# Tuning a minibinder against an acyl-CoA carboxylase subunit

The starting design is a helical, 86-residue minibinder that rests mainly its second and third helices on its target, a probable acyl-CoA carboxylase alpha chain from Bdellovibrionales (possibly one domain of it).

Target sequence: MEVKVRIDGVDHKAQAQLIAGTLWVHYNGRVFTQDATTGRKSRKKGGTGGSSDQIMAPMPGKVTKLLLAPGAAVAAGQAVLVMEAMKMEYTLKAEIAGTIDSVNCTVGEQVALGKALVKIKPASDK

Starting design: SSIAERYIEYFDRVMDREAEKLPPDYRKKFEEFREKMKEAYREVSGMPEDQMRRLVNQGIPFGRSFVRKLLEMAREDAERRRRSSG

Modelled complex:
């Protein structure tokens, strides 16, 4: 689709495509991205697509710490485990509030991208 | 699949833009990350599109975080070199 973009105070025409919730904007042989805000409120939706209740490895790496055990309560944004990748530590956080249902990895384990590491049982009420 | 290749290409183009922020000395470290991620995405290219999309959307912020860490390291190296050189 055609959109207008402002560059250095001047409006230009560009082509745009929505992929994975991100607006790809193609202008003058370059590609820019914008966060596509739908305007639709997801105020009562928990995770959709079934993946938000799982913490999957977002990159290949090694699990270095497990911060929560099965049965523990977890808040959205709360740290659940730590991975090492590219010689740097990355803290993986819950996307939703709930309870740790299972932990499918161990400290020291090398995990591939996409392995489900932790399952969260969503908060059922409120 | 052609859908998976589109997401891998999308990831790579976003990372290419992020790499432009780095001094040349640090781009090699970021290229290692980019190649590892692309290889990993190819290994899971049989996933349903929704899962592939989620993995790529999660990988992009990690790539940006890695660039931020590399920029901080570059700034610290520049300060150290100024002090060491006189």

Every structure and binding effect here is a computed prediction, not a measurement.

Binder M37, A40, Y41 and L55 gather around target L113. Binder F62 covers target P58, M59 and Y90, while binder F66 meets target M86 and M88. Binder R54 forms a salt bridge with target E95 and a hydrogen bond to the backbone of target S51.

Each round changes the binder's parent sequence, the best design so far.

## Round 1: R17W+K29E+Y41L+M47L

Problem: Is R17W+K29E+Y41L+M47L predicted to harm or help the complex?

Solution: Neither; it is roughly neutral. The binder shifts, its W17 reaches target Q15 and H26, and its L41 meets target L113 as the tyrosine does. The added contacts bring no net gain, so the parent sequence stays.

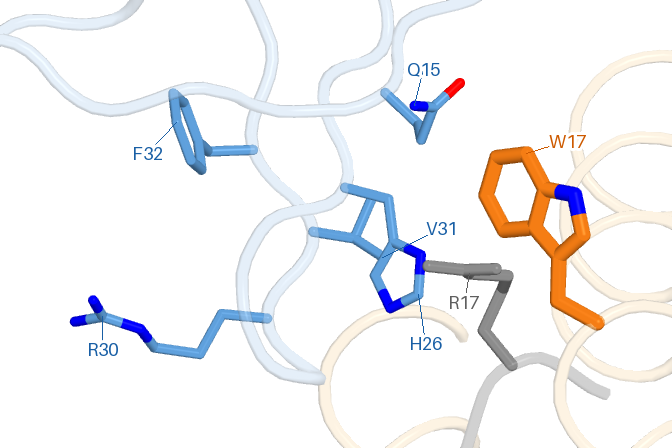
R17W near target Q15 and H26, with the old side chain gray, the new one orange and target residues blue. Dashes in these pictures mark polar contacts in a single prediction; the discussion ignores those that don't recur across predictions.

## Round 2: R17E+Y41L+V44F+R54F

Problem: Any predicted binding penalty from R17E+Y41L+V44F+R54F?

Solution: Yes, a large one, and the changes are dropped. No reliable pose emerges. Phenylalanine cannot reproduce binder R54's salt bridge to target E95, one plausible cause.

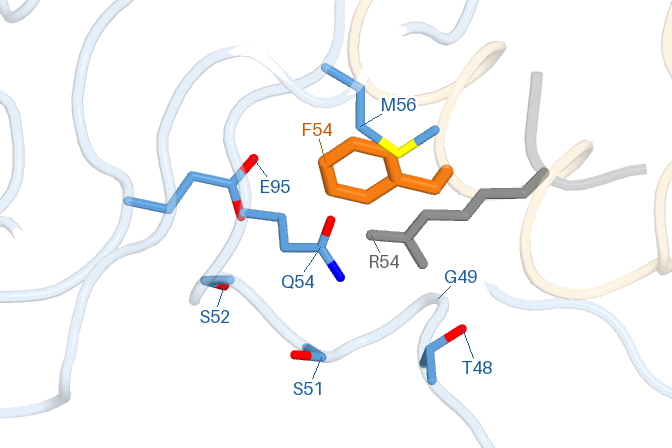
R54F near target S51, S52 and E95.

## Round 3: Y7F+I8L+R54Q+L55Y

Problem: Does Y7F+I8L+R54Q+L55Y retain less predicted affinity than the parent sequence?

Solution: Yes, far less, so it is discarded. Its placement is uncertain, but glutamine lacks binder R54's charge, and tyrosine may fit poorly where binder L55 meets target M56, L113 and G114.

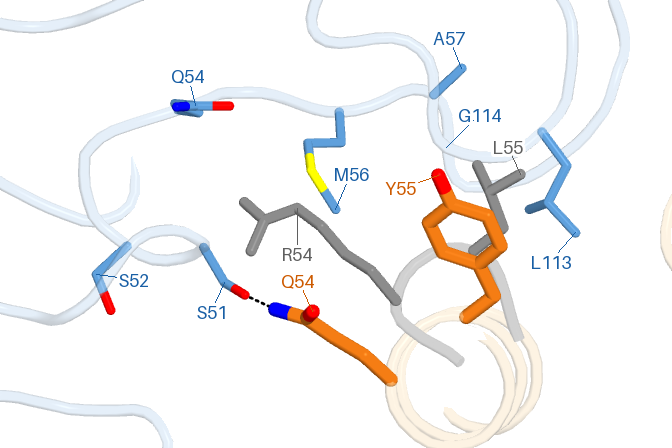
R54Q+L55Y beside target S51, M56 and L113.

## Round 4: R13L+Y41I+M47Q+R53K

Problem: Does R13L+Y41I+M47Q+R53K weaken modelled binding?

Solution: Yes, it does, and the parent sequence stands. Of the replaced residues, only binder Y41 has a firm contact, with target L113. Without a dependable pose, the contacts leave the loss unexplained.

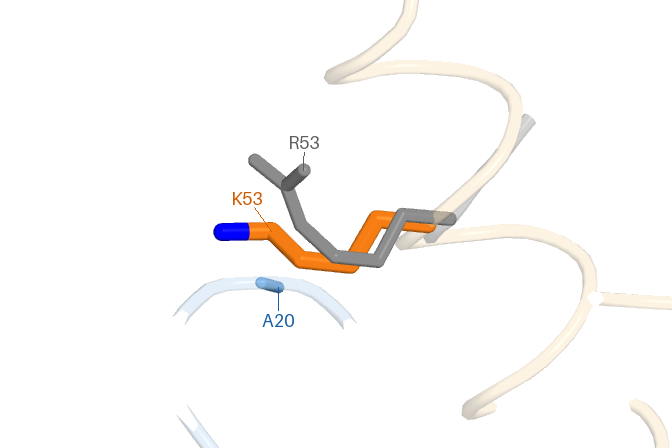
R53K near target A20.

## Round 5: E9D+Y41F+V44I+Q58H

Problem: What does E9D+Y41F+V44I+Q58H do to the complex's computed strength?

Solution: It weakens it and is set aside. The binder cannot be placed with confidence. Histidine may miss binder Q58's hydrogen bond to target E95, though the changes beside target L113 could also matter.

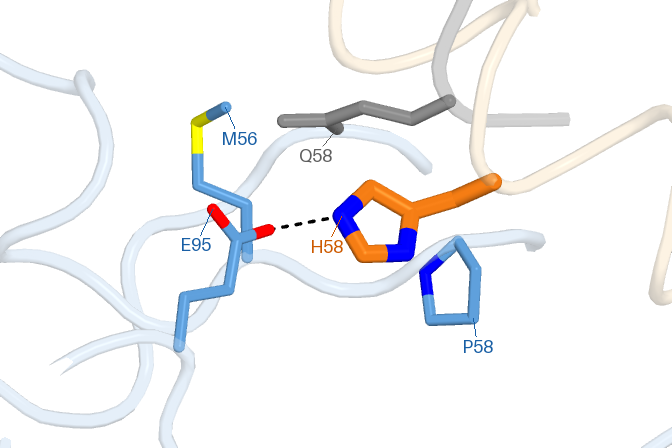
Q58H among target M56, P58 and E95.

## Round 6: A40E+Q51E+R54K+R64K

Problem: Is A40E+Q51E+R54K+R64K expected to be harmful or helpful?

Solution: Very harmful, so it is rejected. No trustworthy pose remains. Glutamate at binder position 40 would put charge against nonpolar target P60 and L113. Lysine keeps binder R54's charge but may not reach both of its polar partners.

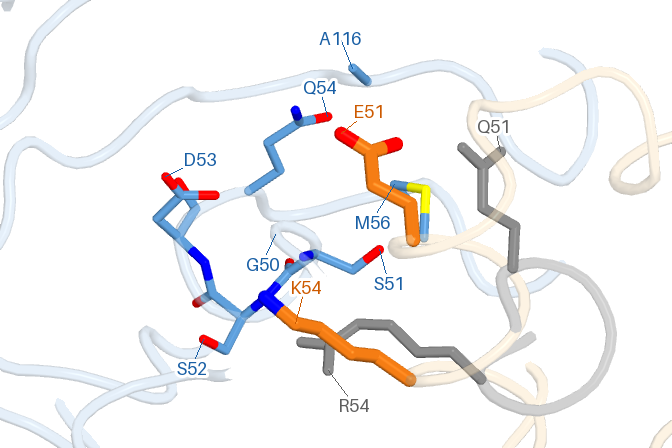
R54K+Q51E overlaid on the parent's pose, near target S51, S52 and D53.

## Round 7: R17L+A40F+L55W+N57Q

Problem: Does R17L+A40F+L55W+N57Q carry a predicted binding penalty?

Solution: Yes, a heavy one, and it goes no further. The pose is unresolved. Binder A40 and L55 both lie against target L113, where bulky aromatic replacements may crowd the interface.

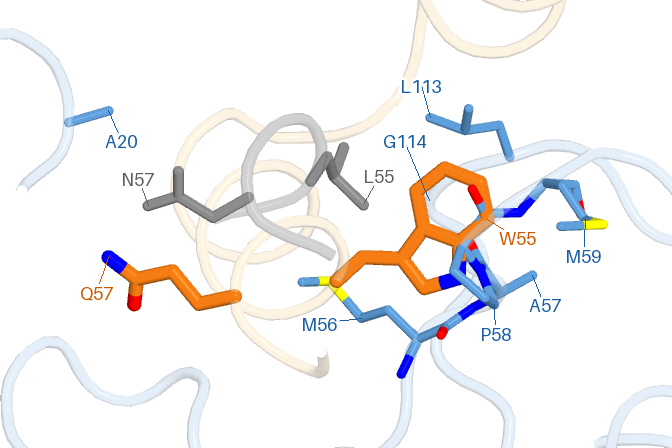
L55W+N57Q overlaid on the parent's pose, with target A20, M56 and L113.

## Round 8: R13E+K36P+Y41F+R53M

Problem: Does R13E+K36P+Y41F+R53M hold less computed affinity than the parent sequence?

Solution: Yes, it holds less and is not kept. There is no clear binding position. Proline lacks a backbone NH and may distort the binder's second helix just before M37, which touches target M59 and L113.

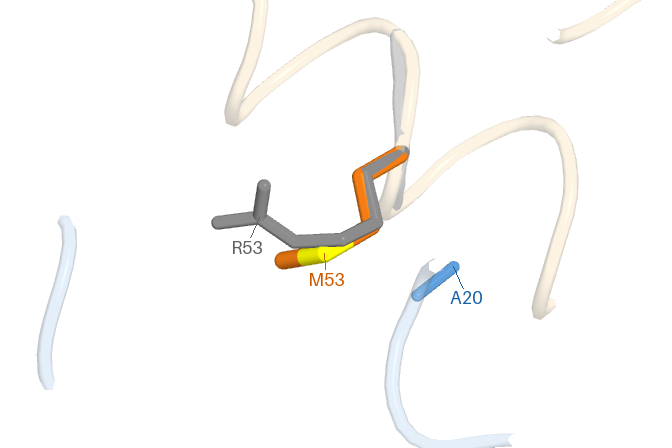
R53M overlaid on the parent's pose, near target A20.

## Round 9: V14L+K29L+R53K+R54D

Problem: Is V14L+K29L+R53K+R54D predicted to weaken binding?

Solution: Yes, sharply, so the parent sequence remains. The pose is unreliable, but aspartate reverses binder R54's charge and probably turns attraction to target E95 into repulsion.

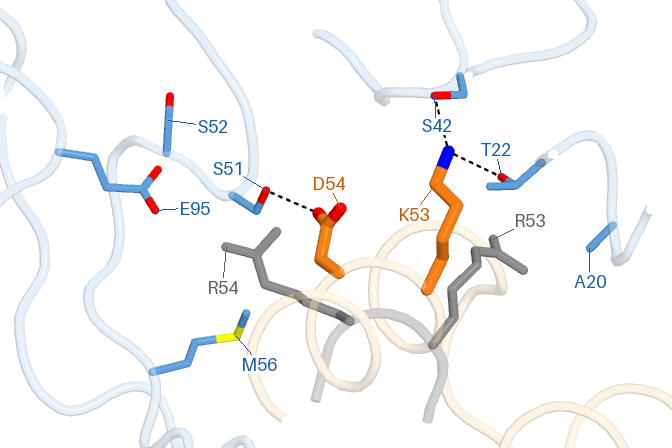
R54D+R53K with target A20, S51 and E95.

## Round 10: M37Y+A40V+F62V+F66I

Problem: How does M37Y+A40V+F62V+F66I affect the complex's modelled strength?

Solution: It greatly weakens it and is dropped. No convincing arrangement is found. Smaller side chains at binder positions 62 and 66 probably cover less of the hydrophobic surface around target M59, M86, M88 and Y90.

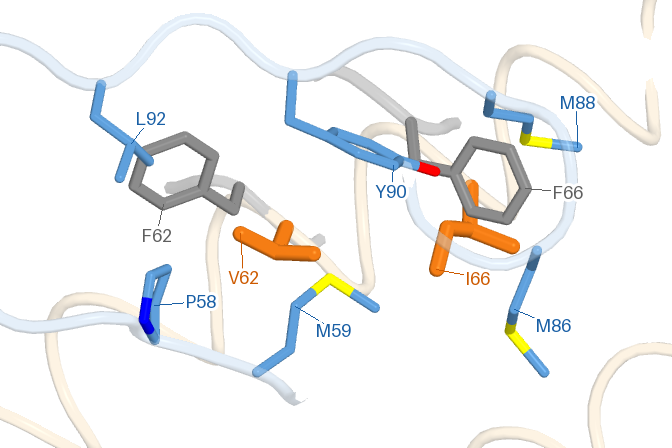
F62V+F66I beside target M59, M86, M88 and Y90.

## Round 11: R17E+R53E+F62Y+G86S

Problem: Does R17E+R53E+F62Y+G86S harm or help the predicted complex?

Solution: Neither, so the parent sequence stays. The pose moves, yet binder Y62 still covers target P58, M59 and Y90, suggesting that a similar ring serves there. The other changed residues make no lasting target contact.

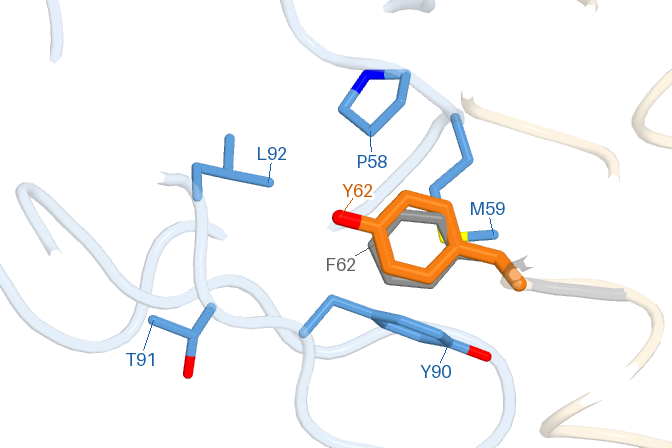
F62Y near target P58, M59 and Y90, with the old binder overlaid on the new pose.

## Round 12: Y7F+R17E+R54Q+L55D

Problem: Any computed binding penalty from Y7F+R17E+R54Q+L55D?

Solution: Yes, a penalty, and the changes are discarded. The binder's placement is doubtful. Likely costs are losing the salt bridge to target E95 and bringing aspartate toward nonpolar target M56 and L113.

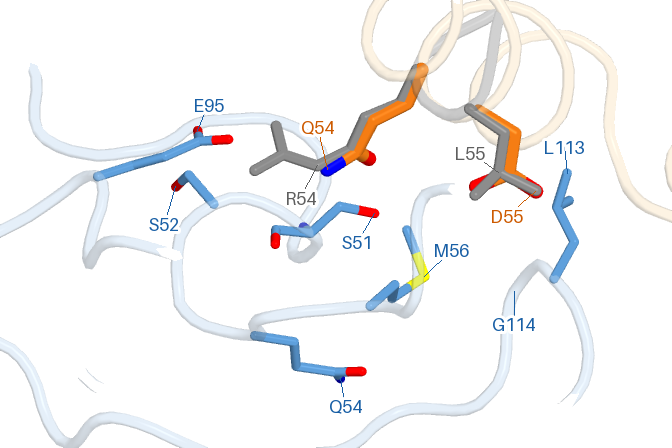
R54Q+L55D overlaid on the parent's pose, with target M56, E95 and L113.

## Round 13: E9K+M52F+P61E+S65M

Problem: Does E9K+M52F+P61E+S65M retain less predicted affinity than the parent sequence?

Solution: No, it holds far more and becomes the parent sequence. Binder P61 and S65 make no steady target contact, whereas E61 hydrogen-bonds to target Y90 and M65 lies against it. That pairing suits tyrosine, which is partly polar and partly hydrophobic. Removing proline may also steady the third helix.

As the pose shifts, binder R54 gains a hydrogen bond to target G50's backbone, binder Q58 meets target P58, and binder F62 reaches target M86. Binder K9 and F52 lack steady contacts, so the other pair is the likelier cause, though no change is tested alone.

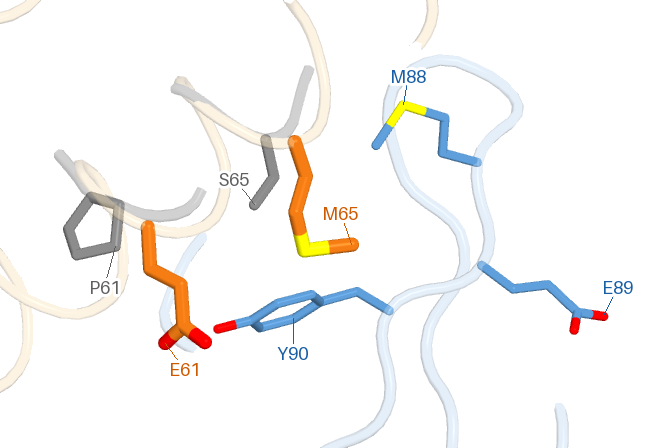
S65M+P61E beside target M88, E89 and Y90.

## Round 14: F33M+R53E+R54F+L55I

Problem: Does F33M+R53E+R54F+L55I weaken predicted binding?

Solution: Yes, greatly, and it is rejected. In a shifted pose, binder F54 touches target S51 and M56, but the bonds to target E95 and G50 disappear. Binder M37 also leaves target L113, and binder F62 leaves target M88. Binder E53's new contacts with target F32 and T33 apparently cannot compensate.

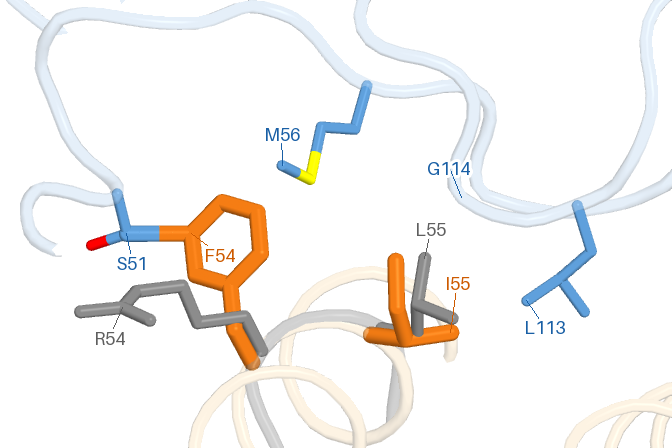
L55I+R54F near target S51, M56 and L113, with the old binder overlaid on the new pose.

## Round 15: V14A+F33Y+A40S+S45A

Problem: What does V14A+F33Y+A40S+S45A do to the complex's predicted strength?

Solution: It strengthens it and becomes the parent sequence. Binder Y33 and S40 keep their predecessors' contacts with target M86 and L113 respectively, while binder positions 14 and 45 still lack steady contacts. The benefit may be indirect: binder K36 now meets target P60, and binder V44 and M47 reach target I19. No single change can be credited.

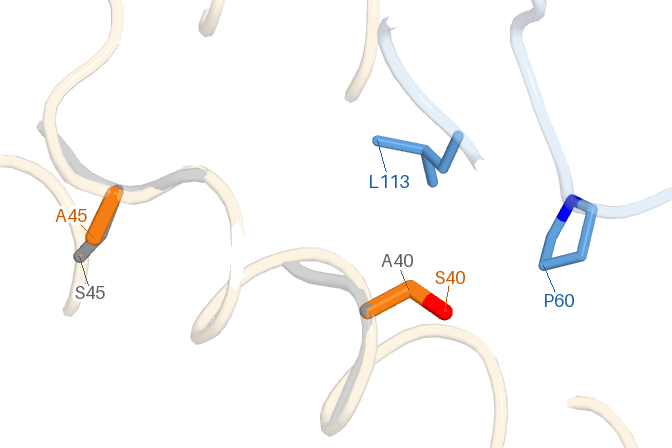
A40S+S45A with target P60 and L113, the old binder overlaid on the new pose.

## Round 16: K36R+P48A+L55Q+F62W

Problem: Is K36R+P48A+L55Q+F62W harmful or helpful to the modelled complex?

Solution: Very harmful, so the parent sequence stands. No pose is dependable, and all the replaced residues have target contacts to lose. Glutamine may be too polar beside target M56 and L113, and tryptophan too large between target M59 and Y90.

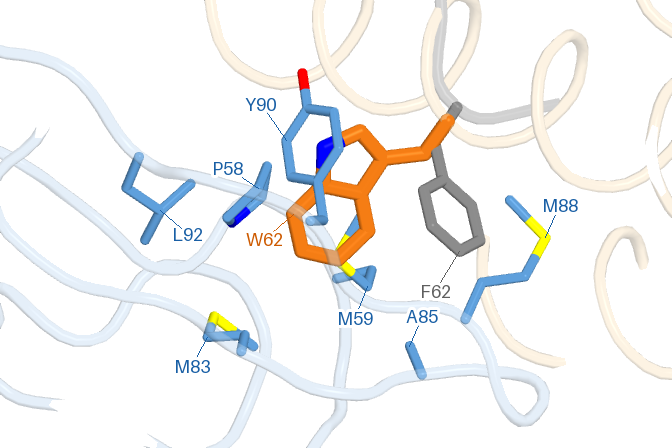
F62W overlaid on the parent's pose, among target M59, A85, M88 and Y90.

## What this target wants from a binder

The best design comes from round 15. It combines E9K+M52F+P61E+S65M with V14A+F33Y+A40S+S45A and is predicted to bind far better than the start, with a confidently modelled interface.

Final design: SSIAERYIKYFDRAMDREAEKLPPDYRKKFEEYREKMKESYREVAGMPEDQFRRLVNQGIEFGRMFVRKLLEMAREDAERRRRSSG

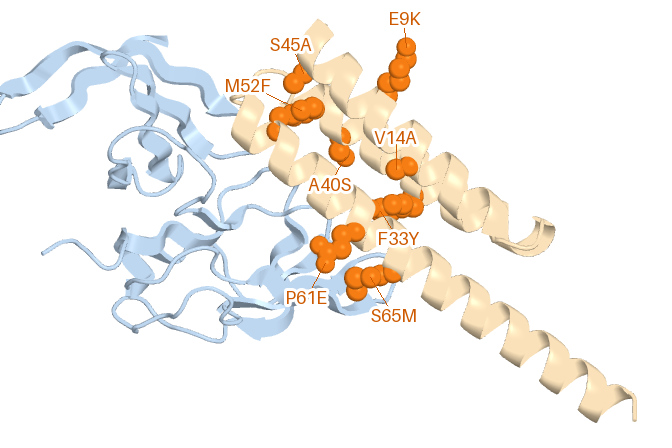
The whole final complex, with the target pale blue, the binder pale orange and side chains that differ from the start as orange spheres.

Because the changes come in groups, preferences at single positions are inferences. The predictions favor a third helix with arginine at 54, pairing with target E95 and the backbone of target G50, and leucine at 55 against target M56 and L113. Every variant replacing either fares worse.

They also favor covering target M59, M86, M88 and Y90 with binder F62, M65 and F66, with binder E61 hydrogen-bonding to target Y90. Tyrosine appears tolerated at binder position 62. On the second helix, they favor M37, Y41 and a small alanine or serine at 40 around target L113.

The predictions argue against losing the binder's arginine at 54, adding bulk or charge at 40 or 55, putting valine or tryptophan at 62, or introducing proline into an interface helix.